# Mutating a nanobody against an ASCH domain-containing protein

The target is an ASCH domain-containing protein from Photobacterium: MLKMAIIDLLFLSRFEEDILAGKKTITIRDEADSHYEVGSRVNGVIYEESRVFCQLDITGVEPVSIDALNQSHAERENMPLSVLKDVLEEIYPKTRDLYVVSFQLVAK

The starting binder is a nanobody (VHH): EVQLVESGGGLVQPGRSLTLSCAASGFTYPIEMMGWYRQAPGKQRELVAAITDGGTNYADSVKGRFTISRDNAKNSIYLQMNSLRPEDTALYYCAAAAGFSPDVYWGQGTQVTVSS

This is the structural model for those sequences.
Amino acid sequence: MLKMAIIDLLFLSRFEEDILAGKKTITIRDEADSHYEVGSRVNGVIYEESRVFCQLDITGVEPVSIDALNQSHAERENMPLSVLKDVLEEIYPKTRDLYVVSFQLVAK
Amino acid sequence: EVQLVESGGGLVQPGRSLTLSCAASGFTYPIEMMGWYRQAPGKQRELVAAITDGGTNYADSVKGRFTISRDNAKNSIYLQMNSLRPEDTALYYCAAAAGFSPDVYWGQGTQVTVSS
Repeated sequence: MLKMAIIDLLFLSRFEEDILAGKKTITIRDEADSHYEVGSRVNGVIYEESRVFCQLDITGVEPVSIDALNQSHAERENMPLSVLKDVLEEIYPKTRDLYVVSFQLVAK
Repeated sequence: EVQLVESGGGLVQPGRSLTLSCAASGFTYPIEMMGWYRQAPGKQRELVAAITDGGTNYADSVKGRFTISRDNAKNSIYLQMNSLRPEDTALYYCAAAAGFSPDVYWGQGTQVTVSS
């Protein structure tokens, strides 16, 4: 039987409230940070404090071109679409091929 | 183009000091968070110290020995590492996040090796 390590999914602290309120249900990452297994449970962790604030069930990992992002993605990220595209282009300037990581907050 | 340029790593004896530097450039939005993470072989990347407008945070293992500071005029942070121990040996990464960014931008890392 293989031992499975719990994987951390890291977020900036500004997103904690939105995730806990169910307003943010996806995060968009580059390929290097897309290797989450659908159906697995991960820790939600705050970058600034290295603090686990929740557990999340991964419900999807789907490729997307930045050019194909739409209003549904923006609503699930809880930010305007133009802002979402601008920030993703800033932090991932070398690729148009990103991944939508979908998750569901685990009830406590 | 966003850039994080780390420097100051090296090989030092236990008990000695090093200062790491990270200069950020090319961000469109104001930088809201900068910090240092480290990764030793076979271990997960861990927070060392972070600085935001709300203050600083340190890993328990470095409190009292390491100090993070920021020079806003240069968009730079520094990590003063005193009383270095062999367990501080790691690749040290600068991280920064700005505006509405959904994730941090990572530097390429600078190696710190503490050995006799």

The site on the target includes a helical stretch bearing Val83, Val87, Glu90 and Ile91, a loop bearing Tyr47 and Glu48, the nonpolar Leu12, and two arginines, Arg14 and Arg29. The binder meets it with all three CDR loops and part of its framework. Numbering is sequential along each chain and follows no antibody scheme.

All structures and binding effects described here are computed, not measured. Each step makes one mutation in the parent sequence, the best design up to that point.

## 1. G99T

Binder Gly99, in CDR3, hydrogen-bonds through its backbone to target Arg14. What happens when it becomes threonine?

Predicted affinity increases, and G99T enters the parent sequence. Thr99 only grazes target Arg14 and Val87, and the hydrogen bond is gone, so contacts do not explain the gain. A branched residue may steady a loop that glycine leaves flexible.

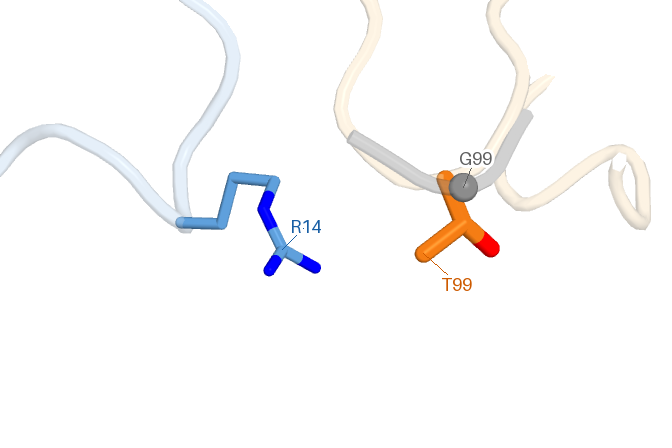
G99T beside target Arg14, with the old side chain in gray, the new one in orange and the target in blue. These views use one predicted model apiece and draw its polar contacts as dashes; the text goes by what most predictions agree on, which may be fewer bonds.

## 2. F100S

The ring of binder Phe100, in CDR3, rests against target Arg14 and Val83. How does a small, polar serine compare?

The variant is predicted to bind worse, so Phe100 stays. Ser100 just brushes target Arg14 and Val87. Binder Ser101 gains a backbone hydrogen bond to Arg14, which apparently cannot repay the lost nonpolar packing.

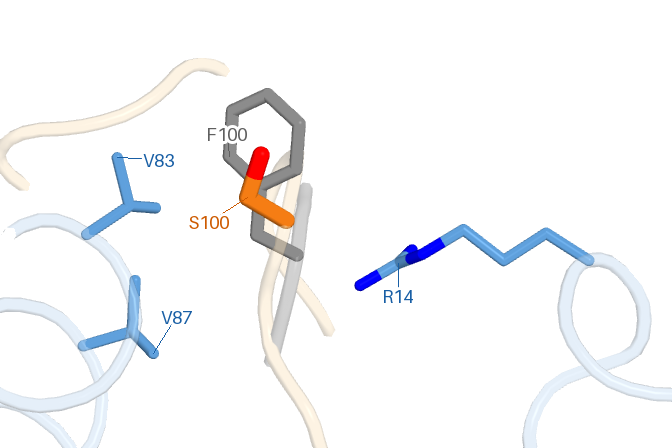
F100S with target Arg14, Val83 and Val87.

## 3. V104L

Binder Val104, in CDR3, lies against target Tyr47. Does the longer leucine make a difference?

Predicted binding is essentially unchanged, and the parent sequence keeps valine. Leu104 touches target Leu12 as well as Tyr47. The extra contact may be offset by the cost of accommodating a larger, more flexible side chain.

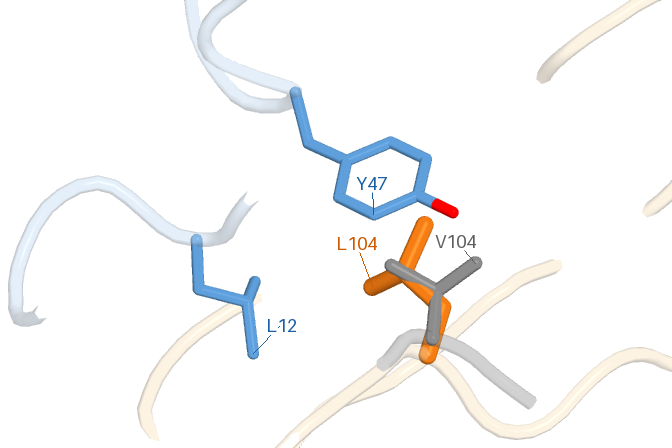
V104L with target Leu12 and Tyr47.

## 4. T99P

Binder Thr99 makes only glancing contact with target Arg14 and Val87. What does proline do in this part of CDR3?

The mutation is computed to be unfavorable and is dropped. Pro99 has the same faint contacts, which leaves the loss unexplained. Its ring restricts the backbone and removes an amide hydrogen, and either could disturb the loop here.

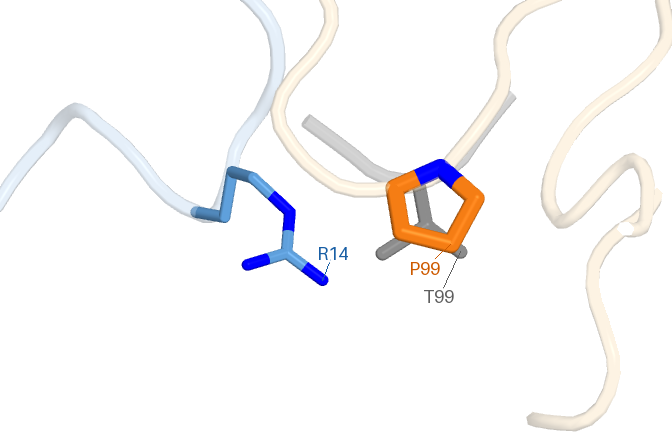
T99P next to target Arg14.

## 5. Y29V

In CDR1, binder Tyr29 leans on Val87 of the target helix. How does the design respond to valine in its place?

Predicted affinity decreases sharply, and Tyr29 is retained. The variant cannot be placed reliably on the target, so its contacts are unknown. Valine is nonpolar but may be too short to reach the helix or support CDR1 as the aromatic ring does.

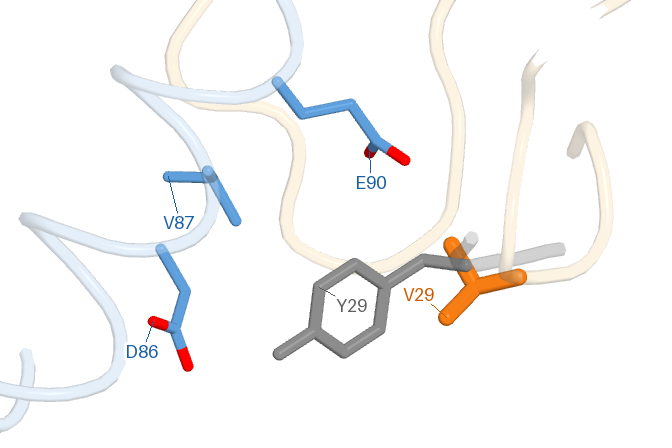
Y29V laid onto the earlier design's pose, with target Asp86, Val87 and Glu90.

## 6. A98Y

Binder Ala98, early in CDR3, is just within reach of target Glu90. What follows from replacing it with tyrosine?

Predicted binding is far weaker, so alanine remains. No dependable arrangement of the complex emerges. One possibility is that the ring has no room here and displaces CDR3, since light contact with the target need not mean free space.

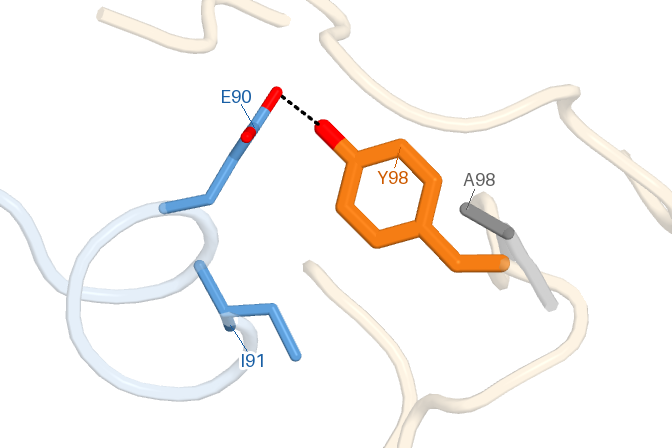
A98Y with target Glu90 and Ile91.

## 7. V104F

Binder Val104 contacts the aromatic target residue Tyr47. How does phenylalanine, itself aromatic, fare there?

It is computed to be strongly unfavorable and is discarded. Phe104 meets target Leu12 and Tyr47, while binder Ala98 and Ser101 gain backbone hydrogen bonds to target Arg14. These additions do not account for the loss, though they may signal a loop pushed out of shape by the bulky ring.

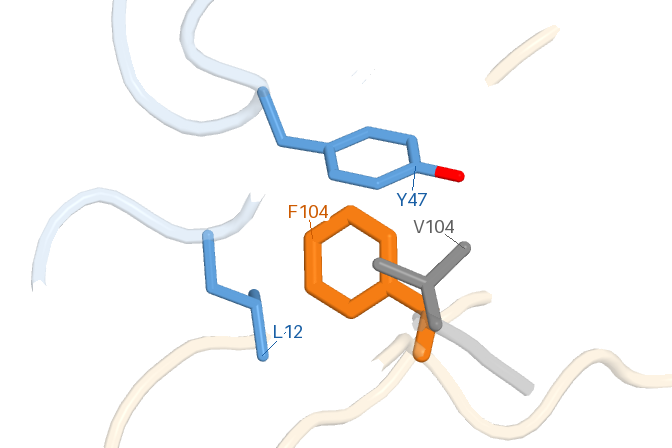
V104F with target Leu12 and Tyr47.

## 8. E32Q

Binder Glu32, in CDR1, forms a salt bridge with target Arg14. What is the effect of glutamine, similar in shape but uncharged?

Predicted affinity holds about level, and Glu32 is kept. Gln32 has no consistent contact with the target. The bridge seems to contribute little overall, perhaps because pairing the charges only just repays their lost hydration.

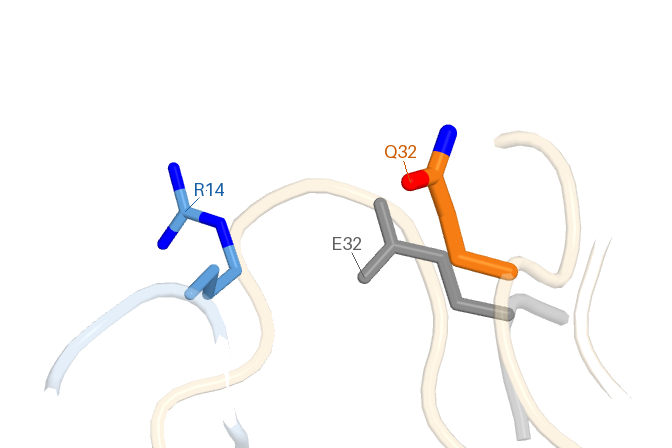
E32Q beside target Arg14.

## 9. M33F

Binder Met33, also in CDR1, sits against target Glu48. What comes of exchanging its flexible chain for phenylalanine?

The variant is predicted to bind about as well as the parent sequence and is not adopted. Phe33 keeps the Glu48 contact and adds target Leu12, and binder Tyr37 now reaches target Leu10. The position appears to accept a ring without profiting from it.

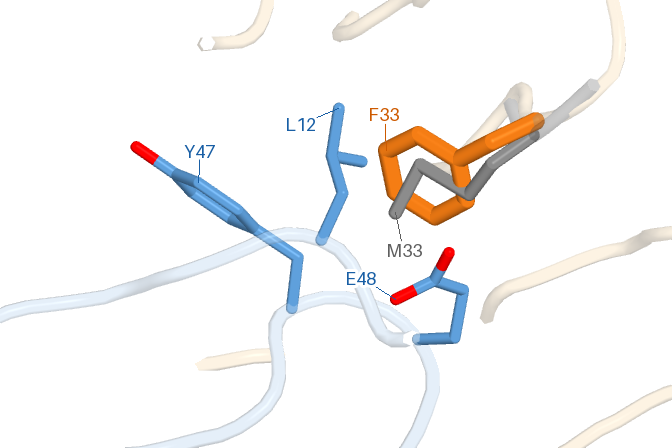
M33F with target Leu12, Tyr47 and Glu48.

## 10. P102F

Binder Pro102, in CDR3, nestles against target Val87, Leu88 and Ile91. How does phenylalanine do on this hydrophobic patch?

Predicted binding is weaker, and proline stays. Phe102 keeps those partners and adds target Phe15, Ile28, Met79 and Leu84. Binder Ser101 gains a backbone hydrogen bond to target Arg14, and binder Tyr105 touches target Glu90 and bonds to its backbone. The richer contacts do not explain the result; the loop may need proline's rigidity, or the deeper fit may be strained.

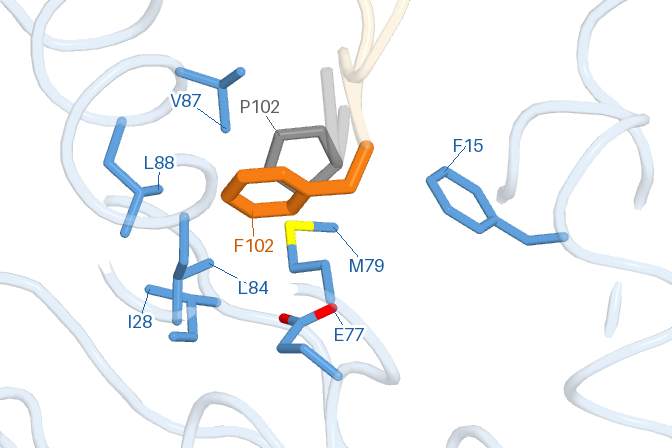
P102F among target Phe15, Ile28, Glu77, Met79, Leu84, Val87 and Leu88.

## 11. S101F

Binder Ser101, in CDR3, skims target Leu12, Phe15, Val87 and Ile91. What does phenylalanine change among these nonpolar neighbors?

The mutation is computed to be roughly neutral, so serine is retained. Phe101 settles against target Val87, Glu90 and Ile91 but leaves Leu12 and Phe15. It may simply trade one set of modest interactions for another.

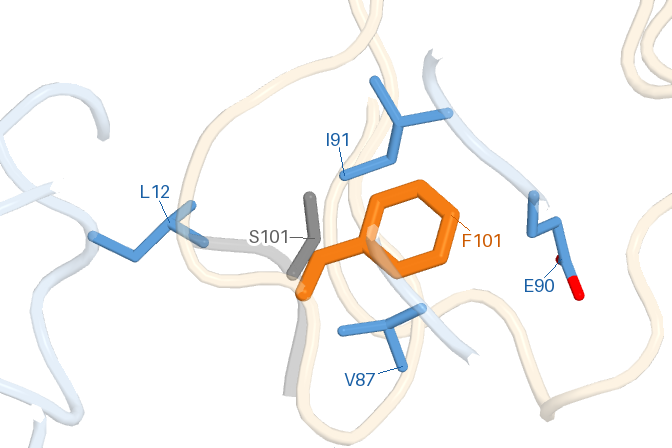
S101F with target Leu12, Val87, Glu90 and Ile91.

## 12. F100G

Binder Phe100 still rests on target Arg14 and Val83. What if glycine removes the side chain altogether?

Predicted affinity decreases greatly, and the mutation is rejected. The bound position is too uncertain to read contacts from. As with serine, the ring's packing is presumably missed, and glycine's backbone freedom may deepen the loss.

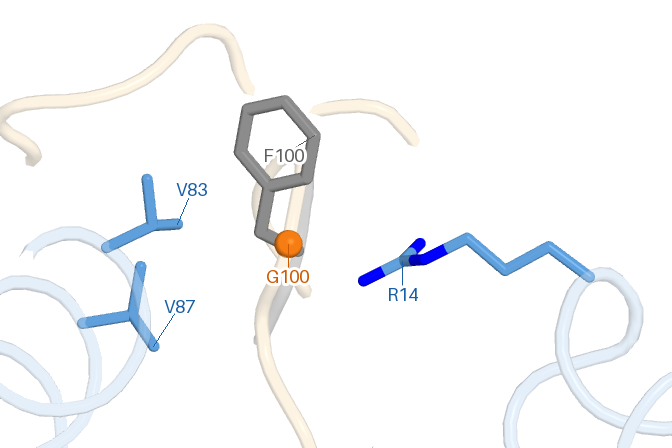
F100G with target Arg14, Val83 and Val87.

## 13. V104A

Binder Val104 presents a branched side chain to target Tyr47. How does trimming it to alanine turn out?

The design is predicted to bind worse, leaving valine in place. Ala104 still touches Tyr47, but a lone methyl group probably covers less of its surface.

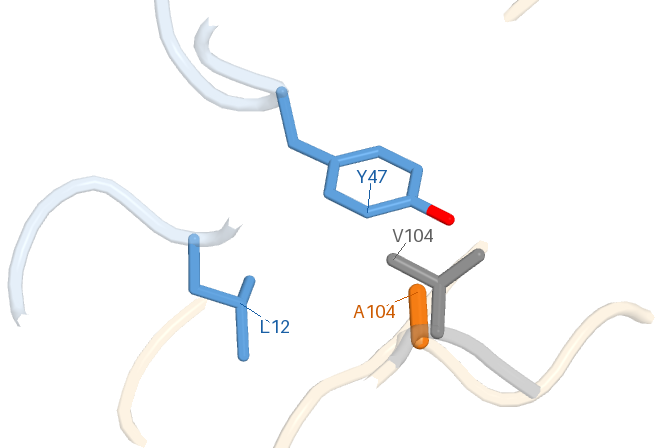
V104A with target Leu12 and Tyr47.

## 14. V104D

Aspartate is close to valine in size but negatively charged. What happens when it replaces binder Val104 against target Tyr47?

Predicted binding becomes much weaker, and the parent sequence stands. No trustworthy complex is obtained. A likely reason is the cost of stripping water from a carboxylate beside target Tyr47 and Leu12, neither of which offers a countercharge.

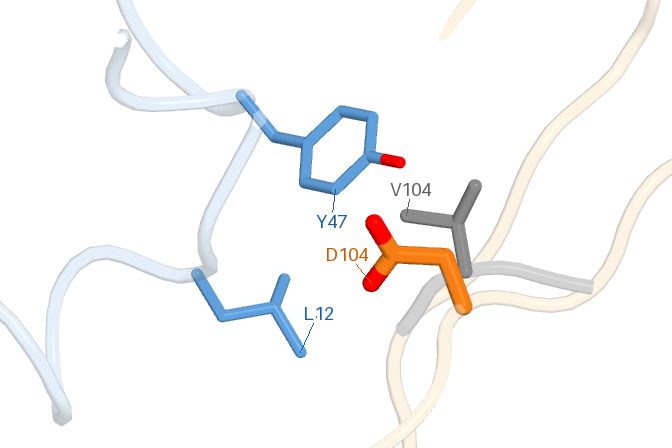
V104D laid onto the earlier design's pose, with target Leu12 and Tyr47.

## 15. G26V

Binder Gly26, in CDR1, has only marginal contact with target Glu90. What is the result of putting valine there?

The mutation is computed to be favorable and joins G99T in the parent sequence. Val26 itself still hardly meets Glu90, but binder Phe27 now lies against that residue. The benefit may be indirect, with valine biasing CDR1 toward a shape that suits the helix.

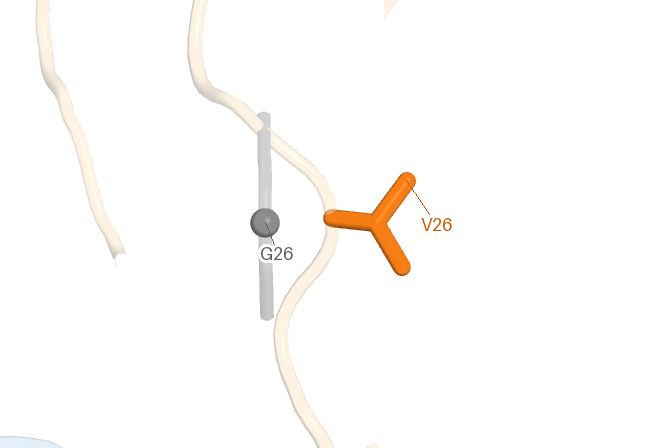
G26V with the old binder laid onto the new pose and no target residue near enough to draw.

## 16. V104A

In the parent sequence carrying Val26, binder Val104 still contacts target Tyr47. How does alanine fare in this setting?

Predicted affinity again decreases, and alanine is set aside. Ala104 keeps the contact, and binder Pro102 gains a backbone hydrogen bond to target Arg29. However, binder Tyr37 and Asp103 lose their packing against Tyr47, as does binder Glu1 against target Pro93. Too small a residue here may loosen the surrounding interface.

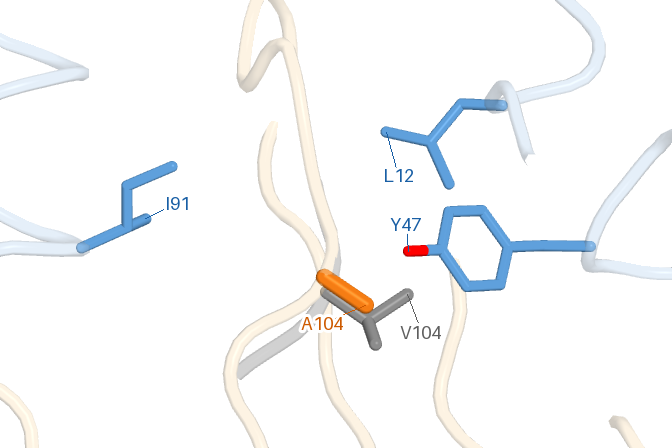
V104A with target Leu12, Tyr47 and Ile91.

## 17. V104P

Proline has as many carbons as valine but ties its side chain to the backbone. How does it serve in place of binder Val104, next to target Tyr47?

Predicted binding is stronger, and V104P is carried forward. Pro104 contacts target Leu12 and Tyr47, and binder Tyr105 gains contact with target Pro93. Leucine and phenylalanine also reach Leu12 without benefit, so the advantage more likely comes from a compact shape and a restrained backbone.

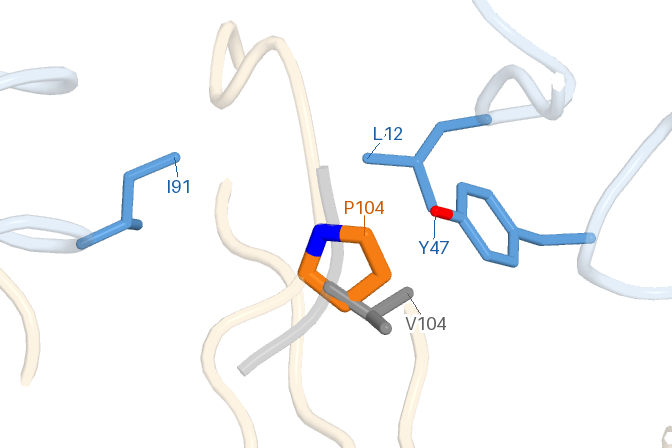
V104P with target Leu12, Tyr47 and Ile91.

## The resulting design

The best design overall combines G26V, G99T and V104P: EVQLVESGGGLVQPGRSLTLSCAASVFTYPIEMMGWYRQAPGKQRELVAAITDGGTNYADSVKGRFTISRDNAKNSIYLQMNSLRPEDTALYYCAAAATFSPDPYWGQGTQVTVSS

It is predicted to bind far better than the starting nanobody, and its interface is modelled with confidence.

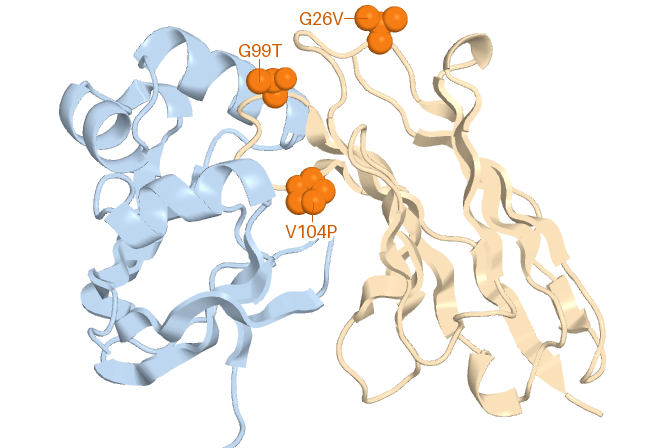
The whole final complex, with the target in pale blue, the binder in pale orange and the side chains that differ from the start as orange spheres.

## What this target wants from a binder

Along the target helix, the predictions favor aromatic residues at binder positions 29 and 100, which together cover target Val83, Val87 and nearby Met79, and proline at 102 against target Val87, Leu88 and Ile91. Beside target Leu12 and Tyr47, they favor a medium-sized nonpolar residue at binder position 104, with proline the best of those tried.

Binder Tyr37 and Trp106 also contact target Tyr47, and binder Asp103 forms a salt bridge with target Arg29 and hydrogen bonds with target Tyr47 and Tyr92, though no step tests these positions. Binder positions 32, 33 and 101 each tolerate the one substitution tried.

The predictions also favor valine at binder position 26 and threonine at 99 over glycine, plausibly for loop shape. They disfavor shrinking 29 or 100, proline at 99, large rings at 98, 102 or 104, and alanine or a negative charge at 104. Added contacts alone are a poor guide to predicted affinity here: the favorable mutations all introduce compact residues that limit backbone freedom.